# Exploring a nanobody's interface with a blue light sensor protein

The target, a blue light sensor protein from a Rhodobacterales bacterium: MLETKIKYLIYVSTPFGFNKKNINSILEISNLNNKKNSITGCLIYRSDLYLQYLEGPSKELENTYNKILNDKRHSNIKKLSENNSKRRLFASWAMRGDPLITSMWNNKDVMEGTVKKLNPAEAFKIFETVSREIDQFN

The starting nanobody, 117 residues long: QVQLQESGGGLVQPGGSLRLSCAASGFTIEDRMLRWYRQAPGEEREFVAFIFVALGRTNYADSVKGRFTISRDNGKNTLYLQMNSLKPEDTAVYFCVARIGGYIESWGQGTQVTVSS

Computed backbone of the complex, before any changes:
Amino acid sequence: MLETKIKYLIYVSTPFGFNKKNINSILEISNLNNKKNSITGCLIYRSDLYLQYLEGPSKELENTYNKILNDKRHSNIKKLSENNSKRRLFASWAMRGDPLITSMWNNKDVMEGTVKKLNPAEAFKIFETVSREIDQFN
Amino acid sequence: QVQLQESGGGLVQPGGSLRLSCAASGFTIEDRMLRWYRQAPGEEREFVAFIFVALGRTNYADSVKGRFTISRDNGKNTLYLQMNSLKPEDTAVYFCVARIGGYIESWGQGTQVTVSS
């Protein structure tokens, strides 16, 4: 079995200027750029939280994360996990804001920093589970 | 092929207790994110409870916190909702929910809970 060497990273951040216009902009720009750069993953989004898993070729992933660090649409960015991977979790990149995914934490949990306290294994397990719920055949 | 079947609803007086069950078939509930929702007549569906066992993570709507407990039994492939100190406002059809594959949500048919004197 041939495997392309890839990396993944997981980060959490606080939305700034959360509204429909900014969410639509993130969707359009990220879909285009991530597809171009062979980056797949999942952005879980709420009015109080961005939590994202990105995977792809090491150089493209690093370049993409640097752009994310400079994006004014969020703040308080923390990388929760980063590692090499033999296989992708996701077939494409997608945004997920529906209540079935976002109901894991209430606003108090987020404001108290519960998500920022996730260790790397916990953060990965969330996205591994999400990938099975999205792509049953991973 | 994937099915969720709720049971355990009924008529109960205020202050009473009920335990709802949700039996799953066609998939295993282990390592899944599982939820209860409810819907009162003329209302939209409302989040009730969440469980993700792998992280030891549960979450509840403010309206039920301290009174309801979500749990599961992997051996029986069943999700539970223990409802204590029931109030008339808890009257609703209760659904268990899982997301199994793709963007498709699997919902049970629901079980009616009626809290009335």
């Amino acid at each position: 079995m041939l495997e392309t060497k890839i990396k993944y990273l997981i980060y959490v951040s606080t939305p700034f200027g959360f509204n429909k216009k900014n969410i639509n902009s993130i969707l359009e720009i990220s879909n285009l750029n991530n597809k171009k750069n062979s980056i797949t993953g999942c952005l879980i989004y709420r009015s109080d939280l961005y939590l994202q898993y990105l995977e792809g070729p090491s150089k493209e992933l690093e370049n993409t994360y640097n752009k994310i660090l400079n994006d004014k649409r969020h703040s308080n960015i923390k990388k929760l996990s980063e590692n090499n991977s033999k296989r992708r979790l996701f077939a494409s990149w997608a945004m997920r804001g529906d209540p079935l995914i976002t109901s894991m934490w209430n606003n108090k949990d987020v404001m108290e920093g519960t998500v920022k306290k996730l260790n790397p294994a916990e953060a990965f397990k969330i996205f591994e589970t999400v990938s099975r719920e999205i792509d049953q055949f991973n | 092929q994937v099915q969720l079947q709720e049971s355990g609803g009924g008529l109960v007086q205020p202050g009473g207790s009920l335990r709802l069950s949700c039996a799953a078939s066609g998939f295993t509930i282990e390592d899944r994110m599982l939820r209860w929702y409810r819907q009162a007549p003329g209302e939209e569906r409302e989040f009730v409870a969440f469980i993700f066992v792998a992280l030891g993570r549960t979450n509840y709507a403010d309206s039920v916190k301290g009174r309801f407990t979500i749990s599961r039994d992997n051996g029986k492939n069943t999700l539970y909702l223990q409802m204590n100190s029931l109030k008339p406002e808890d009257t609703a059809v209760y659904f268990c929910v899982a997301r199994i594959g793709g963007y498709i949500e699997s919902w049970g048919q629901g079980t009616q809970v009626t809290v009335s004197s």

The site is largely helical. The target's hydrophobic Leu100, Met104 and Ile126 lie alongside its charged Arg96, Asp98, Asp109, Lys125 and Glu133, and all three nanobody binding loops, CDR1 to CDR3, reach this surface.

All structures and outcomes here are model predictions, not experimental findings. Numbering runs sequentially along each chain, and residues belong to the nanobody unless marked as the target's. Each mutant is compared with the baseline, the best design so far.

## What does Asp31Asn + Tyr103Ala do?

The pair is predicted to be harmless but no better, so the baseline stays. In CDR1, Asn31 keeps the backbone hydrogen bond to target Arg132 and loses the salt bridge with target Lys125, suggesting that bridge is dispensable. Ala103 only grazes target Glu133.

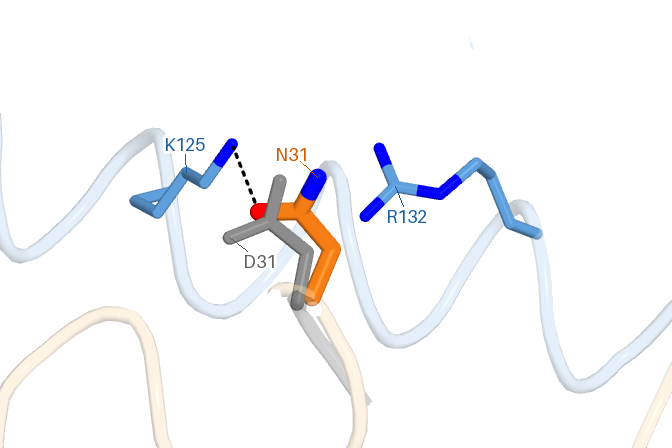
Asp31Asn near target Lys125 and Arg132, with the old side chain gray, the new one orange and target residues blue. In every panel, a dashed line is a polar contact in that particular model; the text goes by what most predictions agree on, which may be fewer bonds.

## How does Tyr103Val + Ile104Arg fare?

The modelled interaction gets stronger, and this mutant becomes the baseline. Neither CDR3 side chain grips the target before or after, though Val103 brushes target Arg96. The benefit may be indirect: Gly101 gains a backbone hydrogen bond with target Glu133, and Glu105 loses an unfavorable approach to the similarly charged target Asp98.

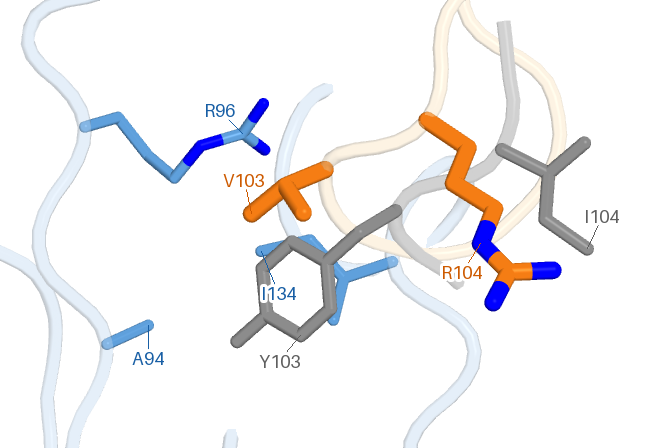
Tyr103Val + Ile104Arg beside target Ala94, Arg96 and Ile134.

## What follows from Phe50Ile + Gly102Glu?

Predicted binding becomes much weaker. Phe50 in CDR2 rests against target Ser103 and Met104, which the smaller isoleucine hardly reaches. Glu102 loses the backbone hydrogen bond that glycine makes with target Glu133. Either loss could be responsible.

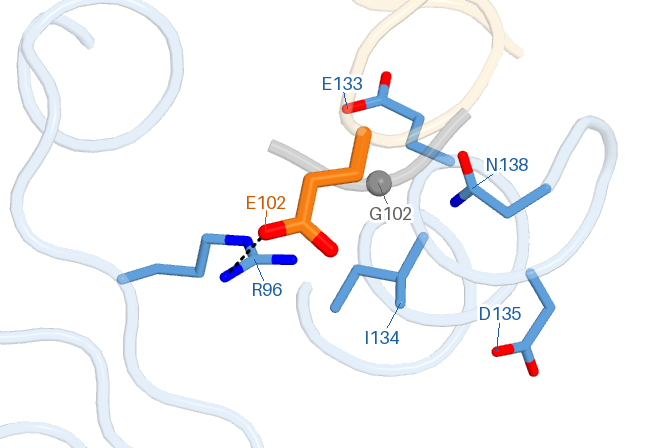
Gly102Glu with target Arg96, Glu133 and Asn138.

## What happens with Arg32Lys + Phe52Tyr?

The modelled interaction gets weaker. Tyr52 keeps the ring's packing and adds hydrogen bonds to target Thr129 and the backbone of target Lys125. However, Lys32 loses arginine's faint contacts, while Arg35 and Gly101 lose hydrogen bonds to target Leu100 and Glu133. New bonds need not outweigh losses elsewhere.

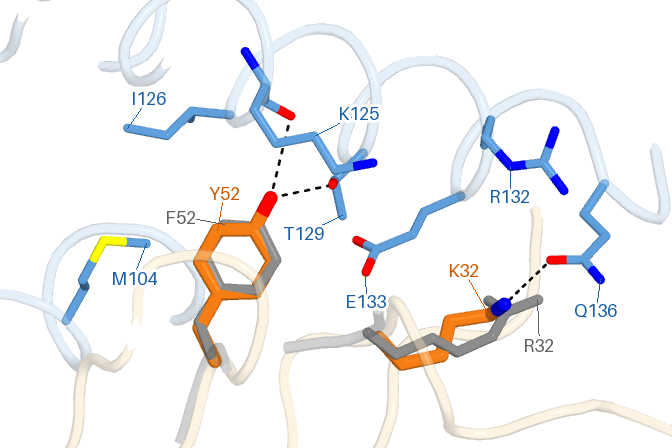
Arg32Lys + Phe52Tyr among target Lys125, Thr129, Arg132 and Glu133.

## Where does Asp31Glu + Phe50Thr + Leu55Phe lead?

This trio is predicted to be very harmful. The original residues engage the target's Arg132, Met104 and Ile126, among others, but the mutant cannot be placed reliably, so contacts cannot explain the result.

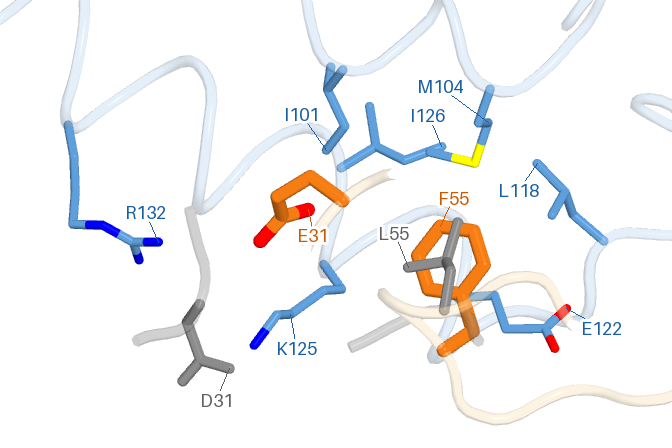
Leu55Phe and Asp31Glu with target Glu122, Ile126 and Arg132.

## What is the effect of Met33Leu + Arg99Ala?

The modelled interaction weakens sharply. Leu33 in CDR1 keeps methionine's contact with target Thr129 but not with target Met104. In CDR3, Ala99 cannot form arginine's salt bridge with target Asp98. Lost packing and lost charge pairing may both contribute.

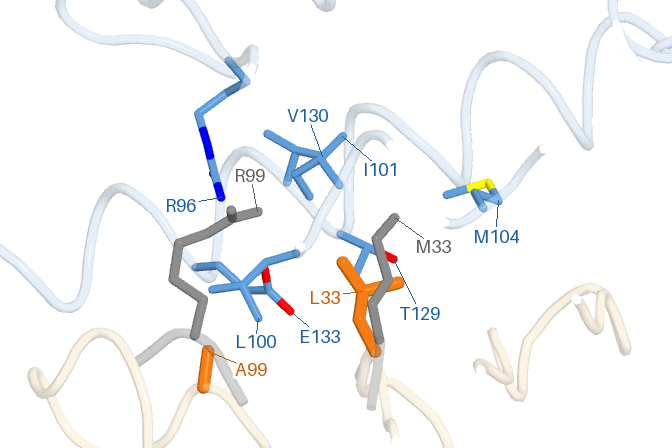
Met33Leu + Arg99Ala near target Met104, Thr129 and Glu133.

## How does Asp31Tyr + Val97Ile compare?

These replacements are predicted to be harmful. Tyr31 gives up the backbone hydrogen bond to target Arg132 and merely skims target Thr129, while Ile97 meets target Leu100 as valine does. That points toward position 31, without isolating it.

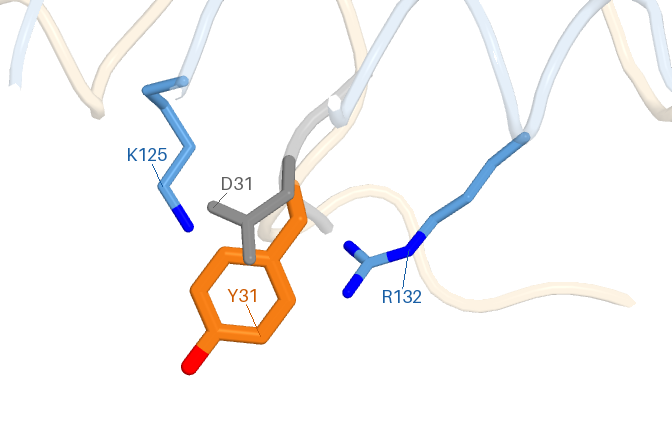
Asp31Tyr beside target Lys125 and Arg132.

## What comes of Arg32Phe + Phe52Leu + Val103Ile?

The modelled interaction is about the same, and the baseline stands. Phe32 lies against target Arg132 and Glu133, which arginine only brushes. Leu52 retains target Met104 and Ile126 but loses target Thr129, and Ile103 has no lasting contact. Gains and losses may cancel.

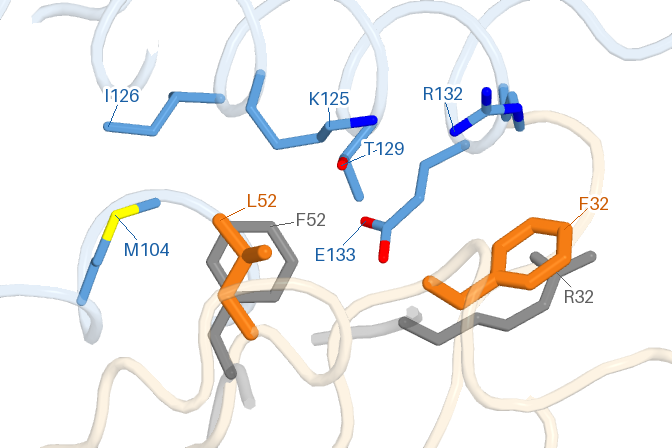
Arg32Phe and Phe52Leu with target Met104, Ile126, Arg132 and Glu133.

## What does Arg35Tyr + Arg57Tyr change?

Predicted binding falls steeply. Tyr35 preserves arginine's packing and hydrogen bond with target Leu100. Tyr57 in CDR2, however, trades a salt bridge with target Asp109, plus packing and a hydrogen bond at target Met104, for contact with target Leu118. That exchange seems the likelier cause.

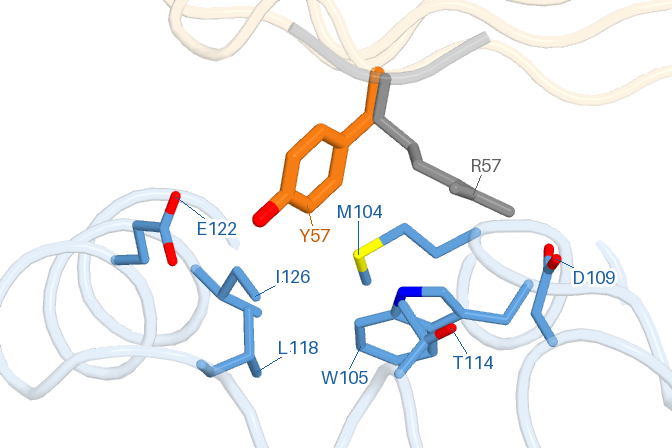
Arg57Tyr among target Met104, Asp109 and Leu118.

## What happens with Gly102Leu + Val103Asp + Glu105Tyr?

The trio is predicted to be helpful and becomes the baseline. Leu102 adds packing against target Arg96 and Ile134, although the backbone bonds from positions 101 and 102 to target Glu133 disappear. Asp103 turns a glancing contact with target Arg96 into a salt bridge. Tyr105 still meets target Leu100 and now hydrogen-bonds to target Asp98, a poor partner for glutamate.

In CDR1, Phe27 also gains contact with target Phe137, and Arg32 bonds to target Gln136. All three replacements look chemically suitable, but none can take sole credit.

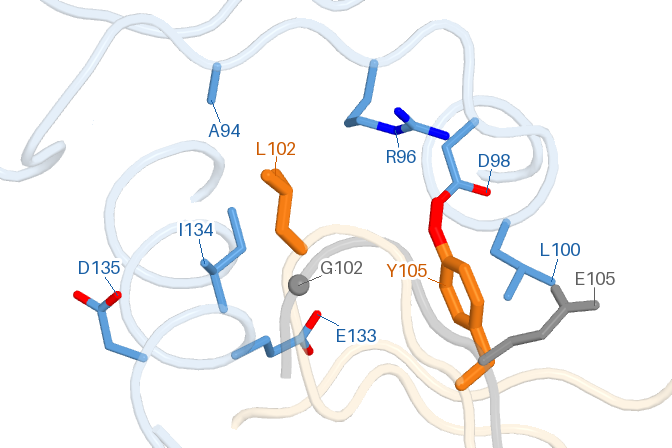
Gly102Leu and Glu105Tyr near target Arg96, Asp98, Leu100 and Ile134.

## How does Phe27Tyr + Asp31Val fare?

The modelled interaction gets much weaker. Tyr27 still leans on target Phe137, and position 31 makes only marginal contact before and after. The contacts do not explain so large a drop.

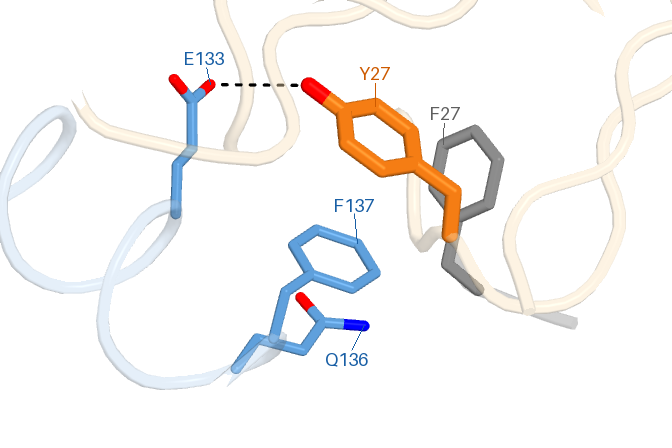
Phe27Tyr beside target Glu133, Gln136 and Phe137.

## What follows from Leu34Ile + Leu102Arg + Tyr105Pro?

This set is predicted to be highly harmful. Arg102 loses leucine's packing, perhaps because target Arg96 repels it. Pro105 drops tyrosine's bond to target Asp98 and scarcely reaches target Leu100. Contacts with target Phe137 also vanish. Position 34 has no steady partner on the target either way.

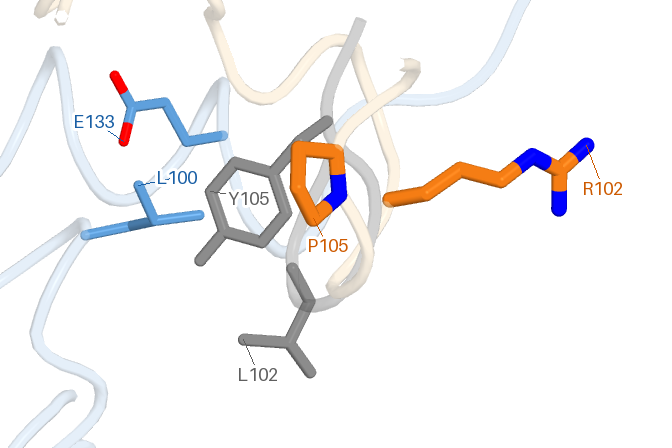
Leu102Arg and Tyr105Pro near target Leu100 and Glu133, with the old binder overlaid on the new pose.

## What does Gly26Ser + Phe50Leu + Leu55Tyr do?

Binding is expected to be far weaker. Tyr55 reaches target Trp105 and Leu118 but leaves target Lys125. Leu50 loses the ring's contact with target Ser103, Ser26 no longer grazes target Phe137, and Arg57 stops packing against target Met104. Shrinking position 50 is again a plausible cause.

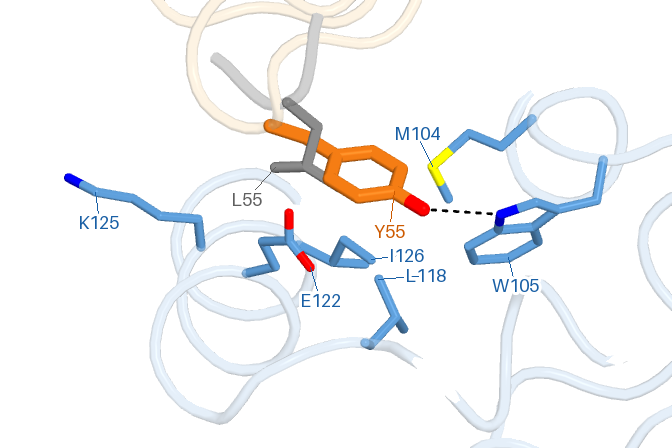
Leu55Tyr with target Trp105, Leu118, Glu122 and Ile126.

## Where does Phe50Ser + Asn59Val + Arg99Asn lead?

The modelled interaction weakens greatly. Ser50 loses phenylalanine's packing, and Val59 lacks asparagine's hydrogen bond to the backbone of target Ser103. Neutral Asn99 forfeits salt bridges with target Asp98 and Glu133. The damage is probably shared.

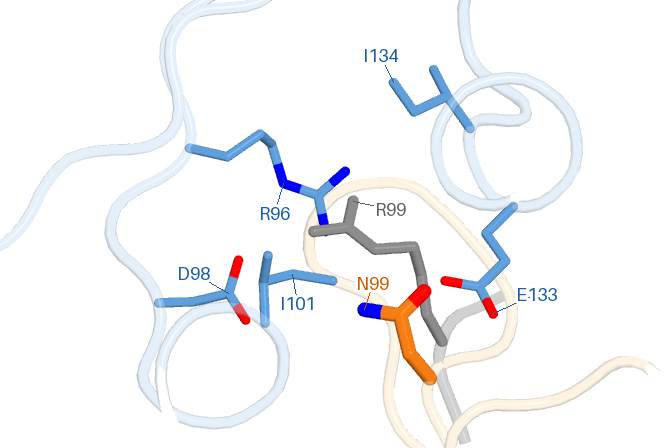
Arg99Asn among target Arg96, Asp98 and Glu133.

## What comes of Phe52Tyr + Arg99Tyr + Gly101Thr?

The combination is predicted to be very harmful. Tyr52 again adds hydrogen bonds, and Thr101, like glycine, makes only light contact. Tyr99 bonds to target Arg96 but sacrifices the salt bridges with target Asp98 and Glu133, suggesting that positive charge suits this spot despite the nearby target arginine.

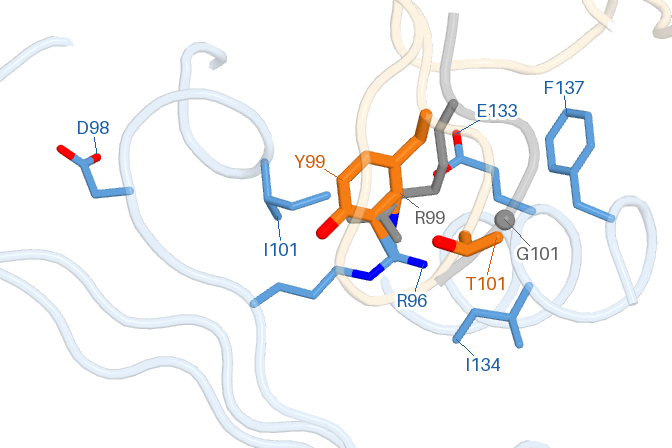
Arg99Tyr and Gly101Thr near target Arg96, Asp98, Glu133 and Phe137.

## Gly102Leu + Tyr103Asp + Ile104Arg + Glu105Tyr, taken together

The best design overall: QVQLQESGGGLVQPGGSLRLSCAASGFTIEDRMLRWYRQAPGEEREFVAFIFVALGRTNYADSVKGRFTISRDNGKNTLYLQMNSLKPEDTAVYFCVARIGLDRYSWGQGTQVTVSS

It differs from the start at four consecutive CDR3 positions. Its modelled interaction is far stronger, and its interface is confidently predicted.

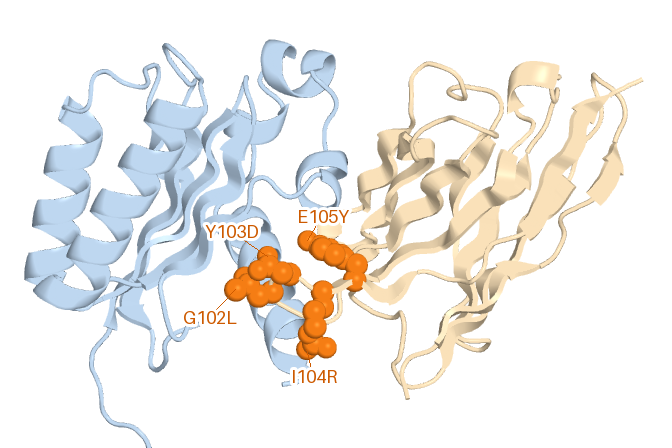
The final complex, with the target pale blue, the nanobody pale orange and side chains that differ from the start as orange spheres.

## What does this target want from a binder?

The predictions favor hydrophobic cover for target Met104 and Ile126, supplied by Met33, Phe50, Phe52 and Leu55. Leucine at 52 is tolerated in one combination. Around this core, they favor hydrogen bonds from Arg35 and Asn59 to the target backbone, along with matched charges: Arg57 for target Asp109, Arg99 for target Asp98 and Glu133, and Asp103 for target Arg96. Nonpolar Leu102 and the ring and hydroxyl of Tyr105 extend the interface, as does Phe27 against target Phe137.

Because replacements always come in groups, these individual preferences are inferences. Still, the predictions argue against shrinking Phe50, removing the charge at 57 or 99, or placing tyrosine at 52, even when the mutant gains hydrogen bonds.